# Antibody Fv changes at the interface with RNA polymerase subunit epsilon

The target was DNA-directed RNA polymerase subunit epsilon from Halalkalibacterium halodurans.

Target sequence: MIYKIFYQKDFDQVPVRENTDSLYVEAESEADVRKKLSEKNYNLEFITPISGEFLAYEQQKEHFTVEKL

Starting Fv, numbered sequentially along its heavy (H:) and light (L:) chains: VH: EVQLLESGGGLVQPGGSLRLSCAASGFTFLFFPMSWVRQAPGKGLEWVSSILQSGSSTYYADSVKGRFTISRDNSKNTLYLQMNSLRAEDTAVYYCARMPPLDYNPKYNEGVWGQGTTVTVSS VL: QAVLTQPASLSASPGASASLTCTLRSGISVGSKVIYWYQQKPGSPPQYLLRYAYDSYKQQGSGVPSRFSGSKDASANAGILLISGLQSEDEADYYCMILLNKRMVFGGGTKLTVL

The predicted pose of the binder on its target:
């Protein structure tokens, strides 16, 4: 299942679009996402599975890449 | 039950050393950055040190930099603070604290504190 | 200049409300920070109460009564902890905190007395 993760590398700022990065990970669950990202030392804001039309929309973006972790 | 349990405090002479430990249980320790926070008798809370999830990134208050070393063993769910060259000013209760992430998920977003361990530096 | 400034003490009657302020120093906007609040009773470790960034990004700690709430006063550059319906058990020290460069920066604390 593909997950979209919203995060910051810093811990200082409110979670708004200007401060927030995103990435895509294939994982079995939210807990599995967290395990796979633990070495990155990210401050995770939000984790959501994506599928169907939403996944198709995200896949059209030029920067779309599923991280290999 | 989510729990942090500090140990290793005690009475030590100036210039001495102590190693504090913090045992984590009831949650997945690897997922959380951790901190040591201290409180001198009758004083407020003072941040001492932080360590990120992997253990590769560490941060120190200026007052302890070069003397204290934070570390973690994720296989043992344990946080450590090695304290060298202790001074009278280091006398405090030392708390292990789980740093509060930005996370929306209530399972992962709550701050957690241990009960503390007392360090007394006195000749 | 301290990063976070809290009044040293505050008194209020049972059943009334108390508004505890946490003022950020010039150069740090309260609008850009998540404000964290902790309660500490004598002889006990601090306990997490809540965090507040804005109304759609806030969180109450587990078991914290709903009479505790957070807000911000942008004109005063301050975070606010509101405690309504004060009870004797609310008598404690209260600390605000912000994260700054992976540091937990605390205010000096406010001693709340419930008369």
């Amino acid at each position: 299942m593909i997950y979209k993760i919203f995060y910051q590398k810093d811990f200082d700022q409110v979670p708004v679009r200007e401060n927030t990065d995103s990435l895509y990970v294939e994982a079995e669950s939210e807990a599995d996402v967290r395990k796979k990202l633990s070495e990155k030392n990210y401050n995770l804001e939000f984790i959501t599975p994506i599928s169907g039309e939403f996944l198709a929309y995200e896949q059209q973006k030029e920067h779309f890449t599923v991280e290999k972790l | 039950e989510v729990q942090l349990l500090e140990s290793g405090g005690g009475l030590v002479q100036p210039g001495g050393s102590l190693r504090l430990s913090c045992a984590a249980s009831g949650f997945t320790f690897l997922f959380f950055p951790m901190s040591w926070v201290r409180q001198a008798p009758g004083k407020g809370l003072e941040w001492v040190s932080s360590i990120l999830q992997s253990g590769s990134s560490t941060y120190y208050a200026d007052s302890v930099k070069g003397r204290f070393t934070i570390s973690r063993d994720n296989s043992k769910n344990t946080l450590y603070l090695q304290m060298n060259s202790l001074r009278a000013e280091d006398t405090a209760v030392y708390y292990c604290a789980r740093m509060p992430p930005l996370d929306y998920n209530p399972k992962y977003n709550e701050g957690v504190w241990g009960q503390g361990t007392t360090v007394t530096v006195s000749s | 200049q301290a990063v976070l400034t809290q009044p040293a003490s505050l008194s209020a009657s049972p059943g009334a409300s108390a508004s505890l302020t946490c003022t950020l120093r010039s150069g740090i906007s309260v609008g850009s920070k998540v404000i964290y609040w902790y309660q500490q009773k004598p002889g006990s470790p601090p306990q997490y109460l809540l965090r507040y960034a804005y109304d759609s990004y806030k969180q109450q700690g587990s078991g914290v009564p709903s009479r505790f709430s957070g807000s911000k006063d942008a004109s005063a550059n301050a975070g606010i902890l509101l405690i309504s319906g004060l009870q004797s058990e609310d008598e404690a020290d209260y600390y605000c905190m912000i994260l700054l460069n992976k540091r937990m920066v605390f205010g000096g604390g406010t001693k709340l007395t419930v008369l």

All structures described here, and every gain, loss or lack of effect, were estimated by computation rather than measured.

## The target strand and helix facing CDR-H3 and CDR-H1

The first candidate, H:Y104R, improved predicted binding and became the current lead. Like the tyrosine it replaced in CDR-H3, the arginine formed a main-chain hydrogen bond with target E45 and lay against target F46. These unchanged contacts did not explain the gain, although a positive charge may have suited the nearby acidic target residues E30 and E45.

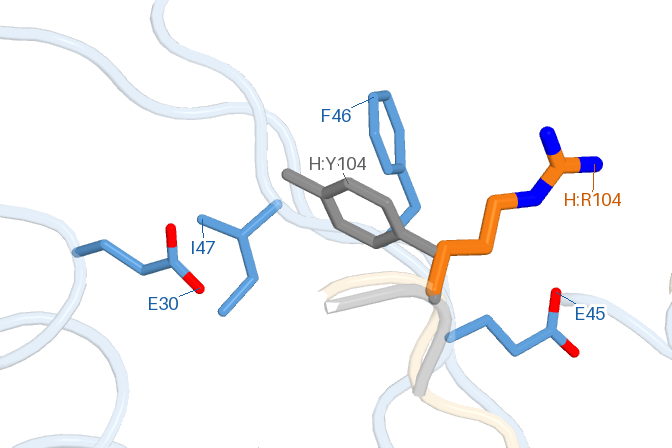
H:Y104R, with the old side chain in gray, the new one in orange, and target E30, E45, F46 and I47 in blue. In every panel, a dashed line is a polar contact in that particular model; the text follows the consensus of the predictions, so the two can differ.

H:L30A left predicted binding unchanged and was not retained at this step. The CDR-H1 leucine had rested against target S38, which alanine scarcely reached, and the hydrogen bond from H:S56 to target N41 also disappeared. Neither contact appeared to contribute much, perhaps in the leucine's case because a small polar serine offers little hydrophobic surface.

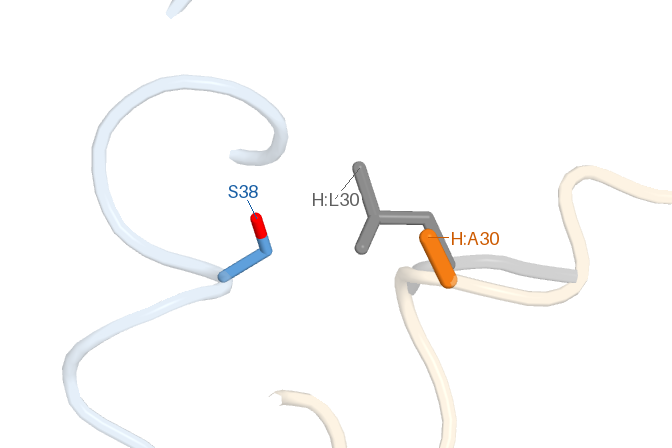
H:L30A beside target S38.

## CDR-L1 at target V14 and CDR-H2 at target N41

The candidate L:S32L was predicted to bind slightly worse than the current lead. This CDR-L1 position kept its backbone hydrogen bond with target V14. Elsewhere, L:A53 lost contact with V14 and L:L99 gained contact with target D12, so the bulkier side chain may have nudged the light chain's fit along this target loop.

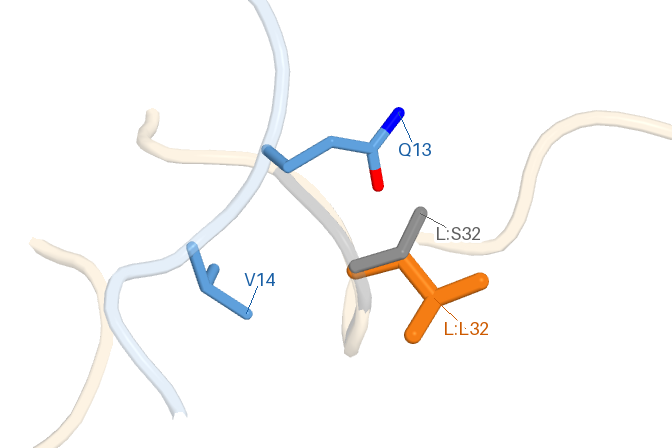
L:S32L beside target Q13 and V14.

With H:L52S, predicted binding was unchanged and the current lead stood. The CDR-H2 leucine had touched target F11 and N41, whereas serine reached only N41. H:P33 also parted from F11, and H:L102 lost its contact with target Q8 and its backbone hydrogen bond to target N43. New light-chain contacts may have compensated: L:L99 met target D12, and L:K102 lay against target D10 and hydrogen-bonded to its backbone.

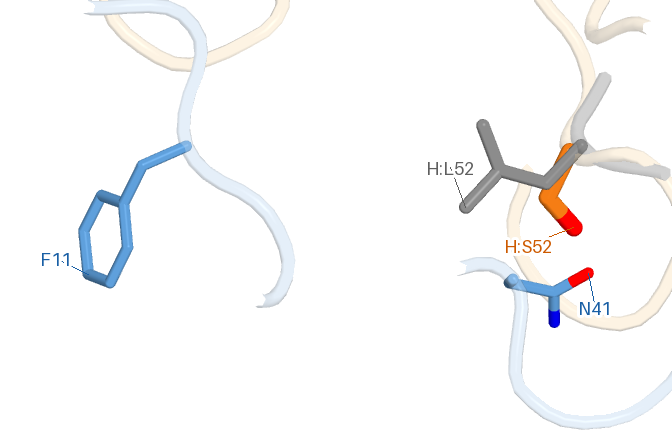
H:L52S with target F11 and N41.

L:S32T had no appreciable effect on predicted binding and was not kept. Threonine preserved the bond to target V14, as expected of an interaction between main chains, and its extra methyl group added no contact.

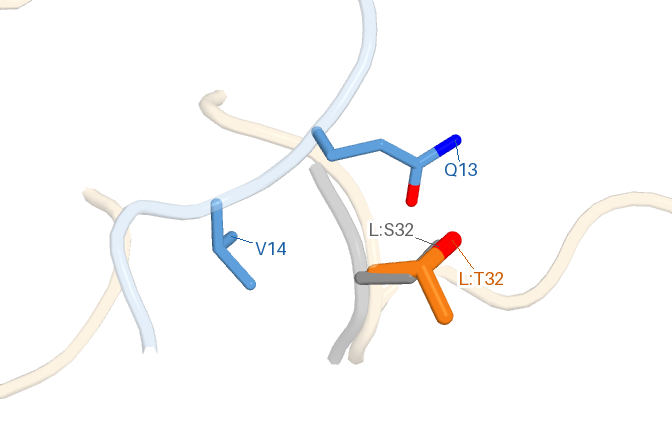
L:S32T next to target Q13 and V14.

The combination H:L52T/L:S32L was predicted to bind about as well as the current lead, which stayed in place. H:T52 touched target N41 but not F11, while L:L32 kept the backbone bond to target V14. H:P33 and H:L102 lost the same contacts as with H:L52S, but H:M99 and H:L102 now met target F11, and H:R104 settled against target E45. Neighbouring residues thus seemed able to cover F11 when heavy-chain position 52 was shortened.

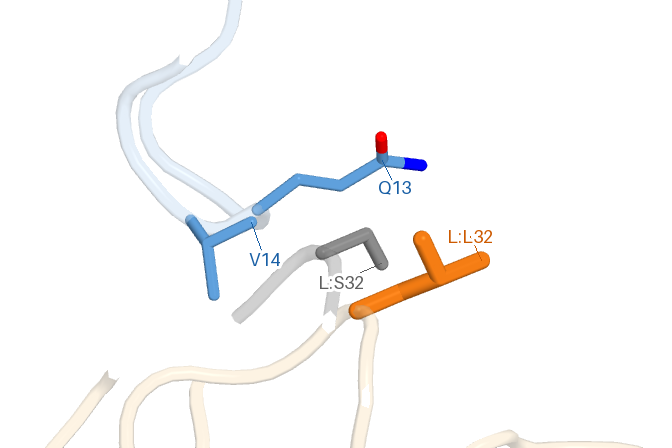
The L:S32L change of the paired candidate, with target Q13 and V14.

## The target loop from D10 to V16 and the helix around R34

Predicted binding was unchanged by L:K102M, and the change was set aside. The CDR-L3 lysine had lain against target F11. Methionine kept that contact, extended it to target D10 and made a backbone hydrogen bond to target D12, while H:Q53 gained contact with target S38. The positive charge therefore appeared dispensable, and the added contacts brought no net benefit.

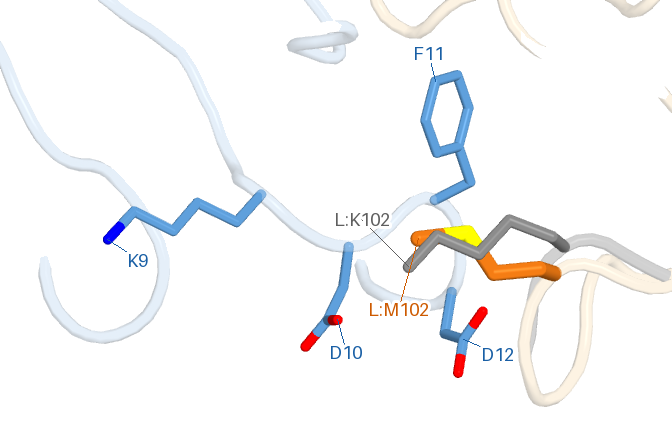
L:K102M with target K9, D10, F11 and D12.

H:L30A/L:Y57F was predicted to improve binding, and both changes passed into the current lead. As before, H:A30 only grazed target S38, and H:S56 lost its bond to target N41. In CDR-L2, phenylalanine lay against target P15 just as tyrosine had, a common pairing of an aromatic ring with proline. Because H:L30A alone had been neutral, the gain probably came from removing the hydroxyl or from the two changes acting together. The contacts showed no clear cause.

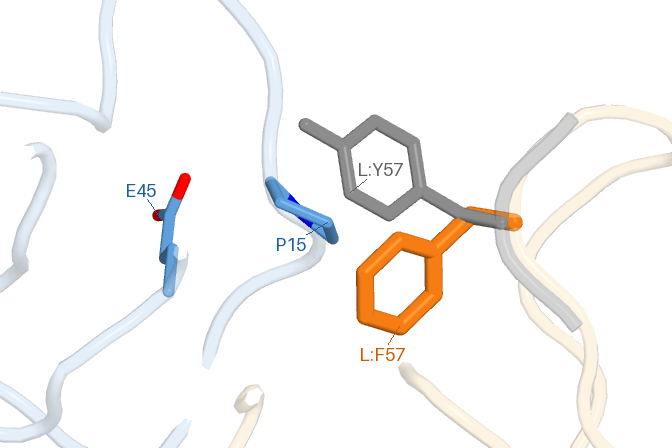
L:Y57F with target P15 and E45.

The candidate H:S54N/H:N105D was predicted to bind worse. In CDR-H2, H:N54 kept the serine's interactions with target E39 and N41, adding a hydrogen bond to the E39 backbone and close contact with N41. The bond from H:S56 to N41 also returned. In CDR-H3, however, the hydrogen bond from H:N105 to target E30 gave way to an aspartate close to that glutamate. Charge repulsion was the likelier cause, although neither change was examined alone.

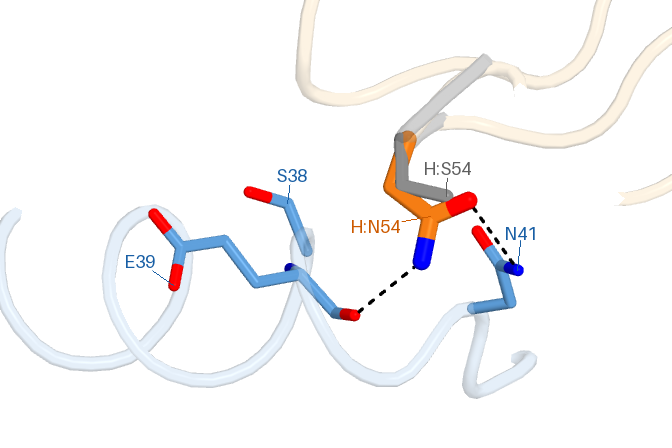
H:S54N with target S38, E39 and N41.

Predicted binding was improved by L:L99Y, which joined the current lead. Both leucine and tyrosine contacted target F11 from CDR-L3, but with tyrosine present, H:L52 and L:K102 no longer did. L:K102 gained a backbone hydrogen bond to target D12, and H:S56 regained its bond to target N41. The larger aromatic side chain plausibly made a better partner for the F11 ring, and the added hydrogen bonds may have helped.

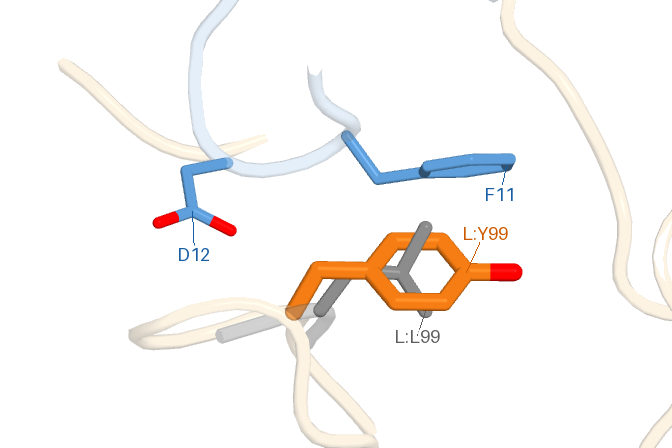
L:L99Y beside target F11 and D12.

L:Y54I greatly reduced predicted binding. The CDR-L2 tyrosine had rested against target V16, whereas isoleucine made no consistent contact with the target. Target V14 also lost both its backbone bond with L:S32 and its contact with L:A53. New contacts with target S38, P15 and D10 did not make up the difference. The shorter, branched side chain apparently could not replace the ring in holding this stretch of loop against the light chain.

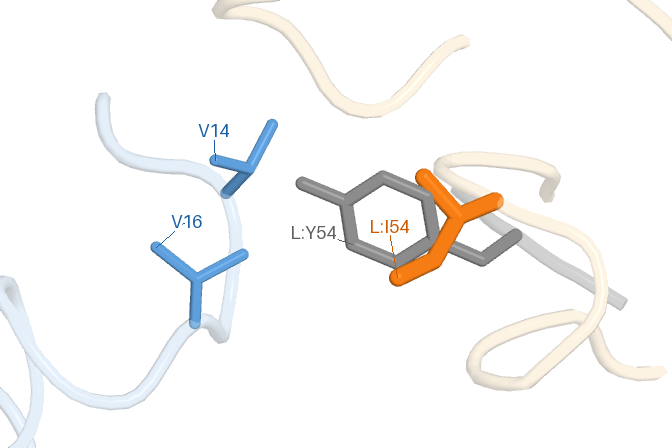
L:Y54I with target V14 and V16.

The candidate H:Y108A was predicted to bind far worse than the current lead. The CDR-H3 tyrosine had lain against target R34, which alanine hardly touched. Aromatic rings pair well with arginine's long side chain and flat charged group, and losing this cover probably outweighed the renewed contact of H:L52 with target F11 and a salt bridge from L:K102 to target D10.

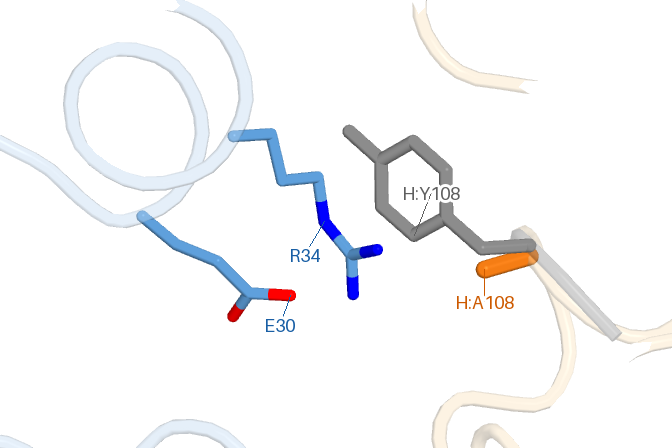
H:Y108A with target E30 and R34.

## CDR-L3 at target F11 and the heavy chain at target R34 and N41

L:Y99F/L:L100R was predicted to impair binding. L:F99 still contacted target F11, and L:R100, like the leucine before it, only brushed target D12. Elsewhere, H:D103 came close to the similarly charged target E30. The local contacts did not explain the decline, and the loss of the hydroxyl could not be separated from the arrival of the arginine.

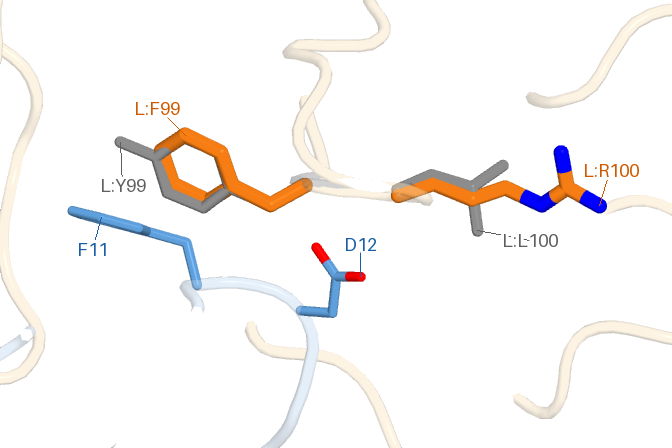
L:Y99F/L:L100R with target F11 and D12.

With H:Q53L/H:D103K, predicted binding was sharply reduced. The Fv could not be placed reliably on the target, so its new contacts were uncertain. In the current lead, H:Q53 had hydrogen-bonded to target N41 and Y42, while H:D103 had formed a salt bridge with target R34 and a main-chain bond with target L44. A lysine there would be expected to turn attraction to R34 into repulsion, but this candidate alone could not divide the loss between the changes.

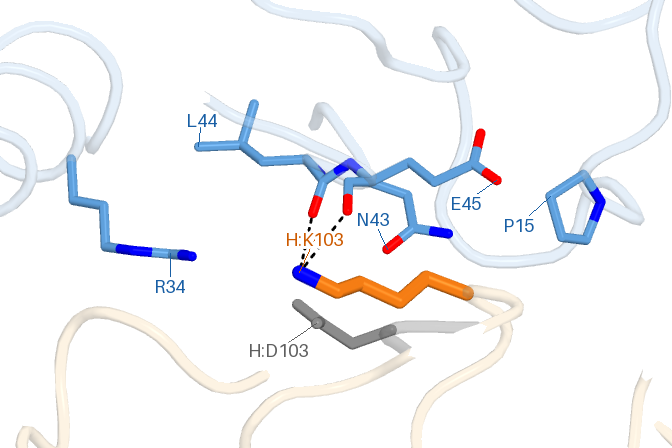
H:D103K, with the old binder overlaid on the new pose, near target P15, R34, N43, L44 and E45.

On its own, H:Q53L reduced predicted binding, though less severely. The CDR-H2 leucine kept the backbone hydrogen bond to target N41, but lost the glutamine's close fit against N41 and its side-chain bond to the backbone of target Y42. It leaned on target S38 instead, and contacts gained elsewhere with target A31, F11 and P15 did not compensate. The polar amide therefore seemed useful, and the milder loss implied that H:D103K had added substantial harm in the pair.

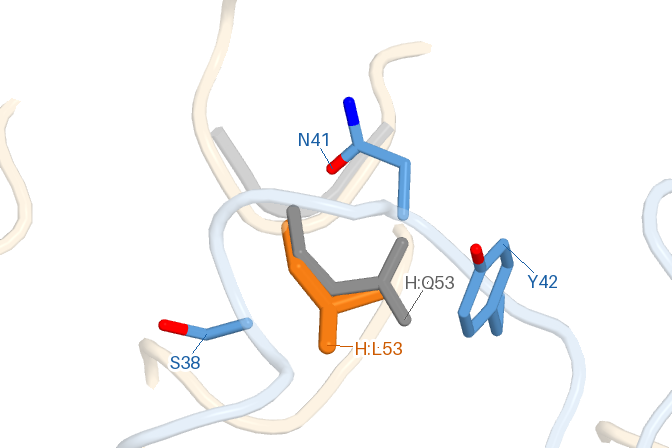
H:Q53L with target S38, N41 and Y42.

L:Y99K was predicted to bind worse, so the current lead kept its tyrosine. Lysine left target F11 to lie against target D12 and form a salt bridge with it. H:P33 also lost F11 and H:L102 lost target Q8 and N43, while other contacts formed with target D10, D12 and Q13. Since the same heavy-chain losses had been tolerated with H:L52S, the likelier cause was the removal of an aromatic partner from F11.

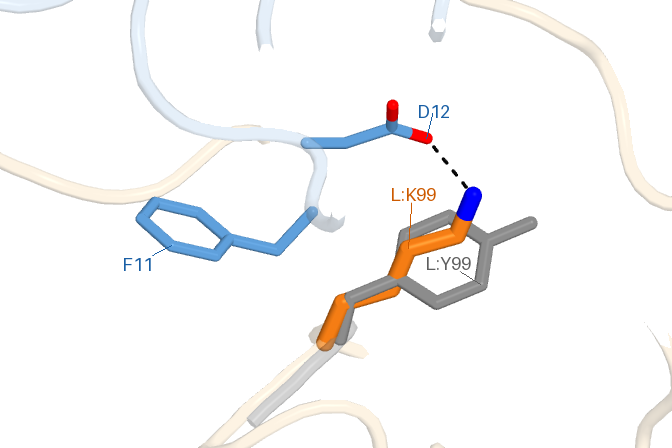
L:Y99K beside target F11 and D12.

## The whole interface

The best design combined H:L30A/H:Y104R/L:Y57F/L:L99Y. It was predicted to bind far better than the starting Fv, and its interface was modelled with confidence.

Final Fv: VH: EVQLLESGGGLVQPGGSLRLSCAASGFTFAFFPMSWVRQAPGKGLEWVSSILQSGSSTYYADSVKGRFTISRDNSKNTLYLQMNSLRAEDTAVYYCARMPPLDRNPKYNEGVWGQGTTVTVSS VL: QAVLTQPASLSASPGASASLTCTLRSGISVGSKVIYWYQQKPGSPPQYLLRYAYDSFKQQGSGVPSRFSGSKDASANAGILLISGLQSEDEADYYCMIYLNKRMVFGGGTKLTVL

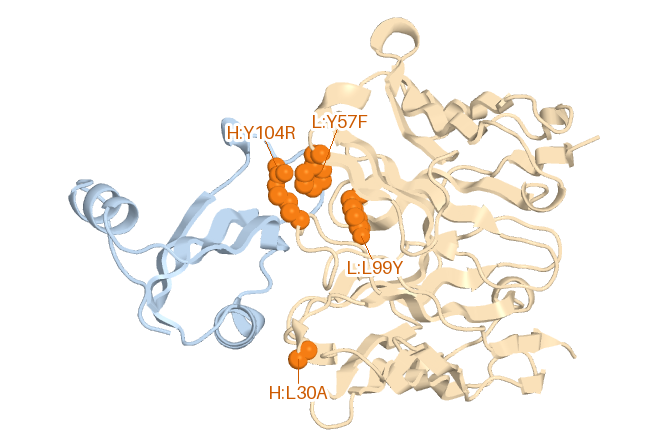
The final complex, with the target in pale blue, the binder in pale orange and the side chains changed from the start as orange spheres.

In the heavy chain, the predictions favored a CDR-H3 that matched the target's charges while pairing with the backbone of target L44 and E45. This meant acidic H:D103 and aromatic H:Y108 at target R34, a neutral hydrogen-bonding H:N105 at target E30, and arginine over tyrosine at position 104. In CDR-H2, they favored the amide of H:Q53 at target N41 and Y42.

In the light chain, the predictions favored aromatic rings along the hydrophobic residues of the target loop: L:Y99 on F11, L:Y54 on V16 and, alongside H:L30A, L:F57 on P15. Heavy-chain positions 30 and 52 tolerated smaller side chains, light-chain position 102 tolerated methionine, and light-chain position 32 accepted serine or threonine equally.

The predictions argued strongly against removing the rings of L:Y54 and H:Y108, and also against leucine in place of H:Q53 or lysine in place of L:Y99. On the less direct evidence of paired changes, they disfavored a positive charge facing target R34 and a negative one facing target E30.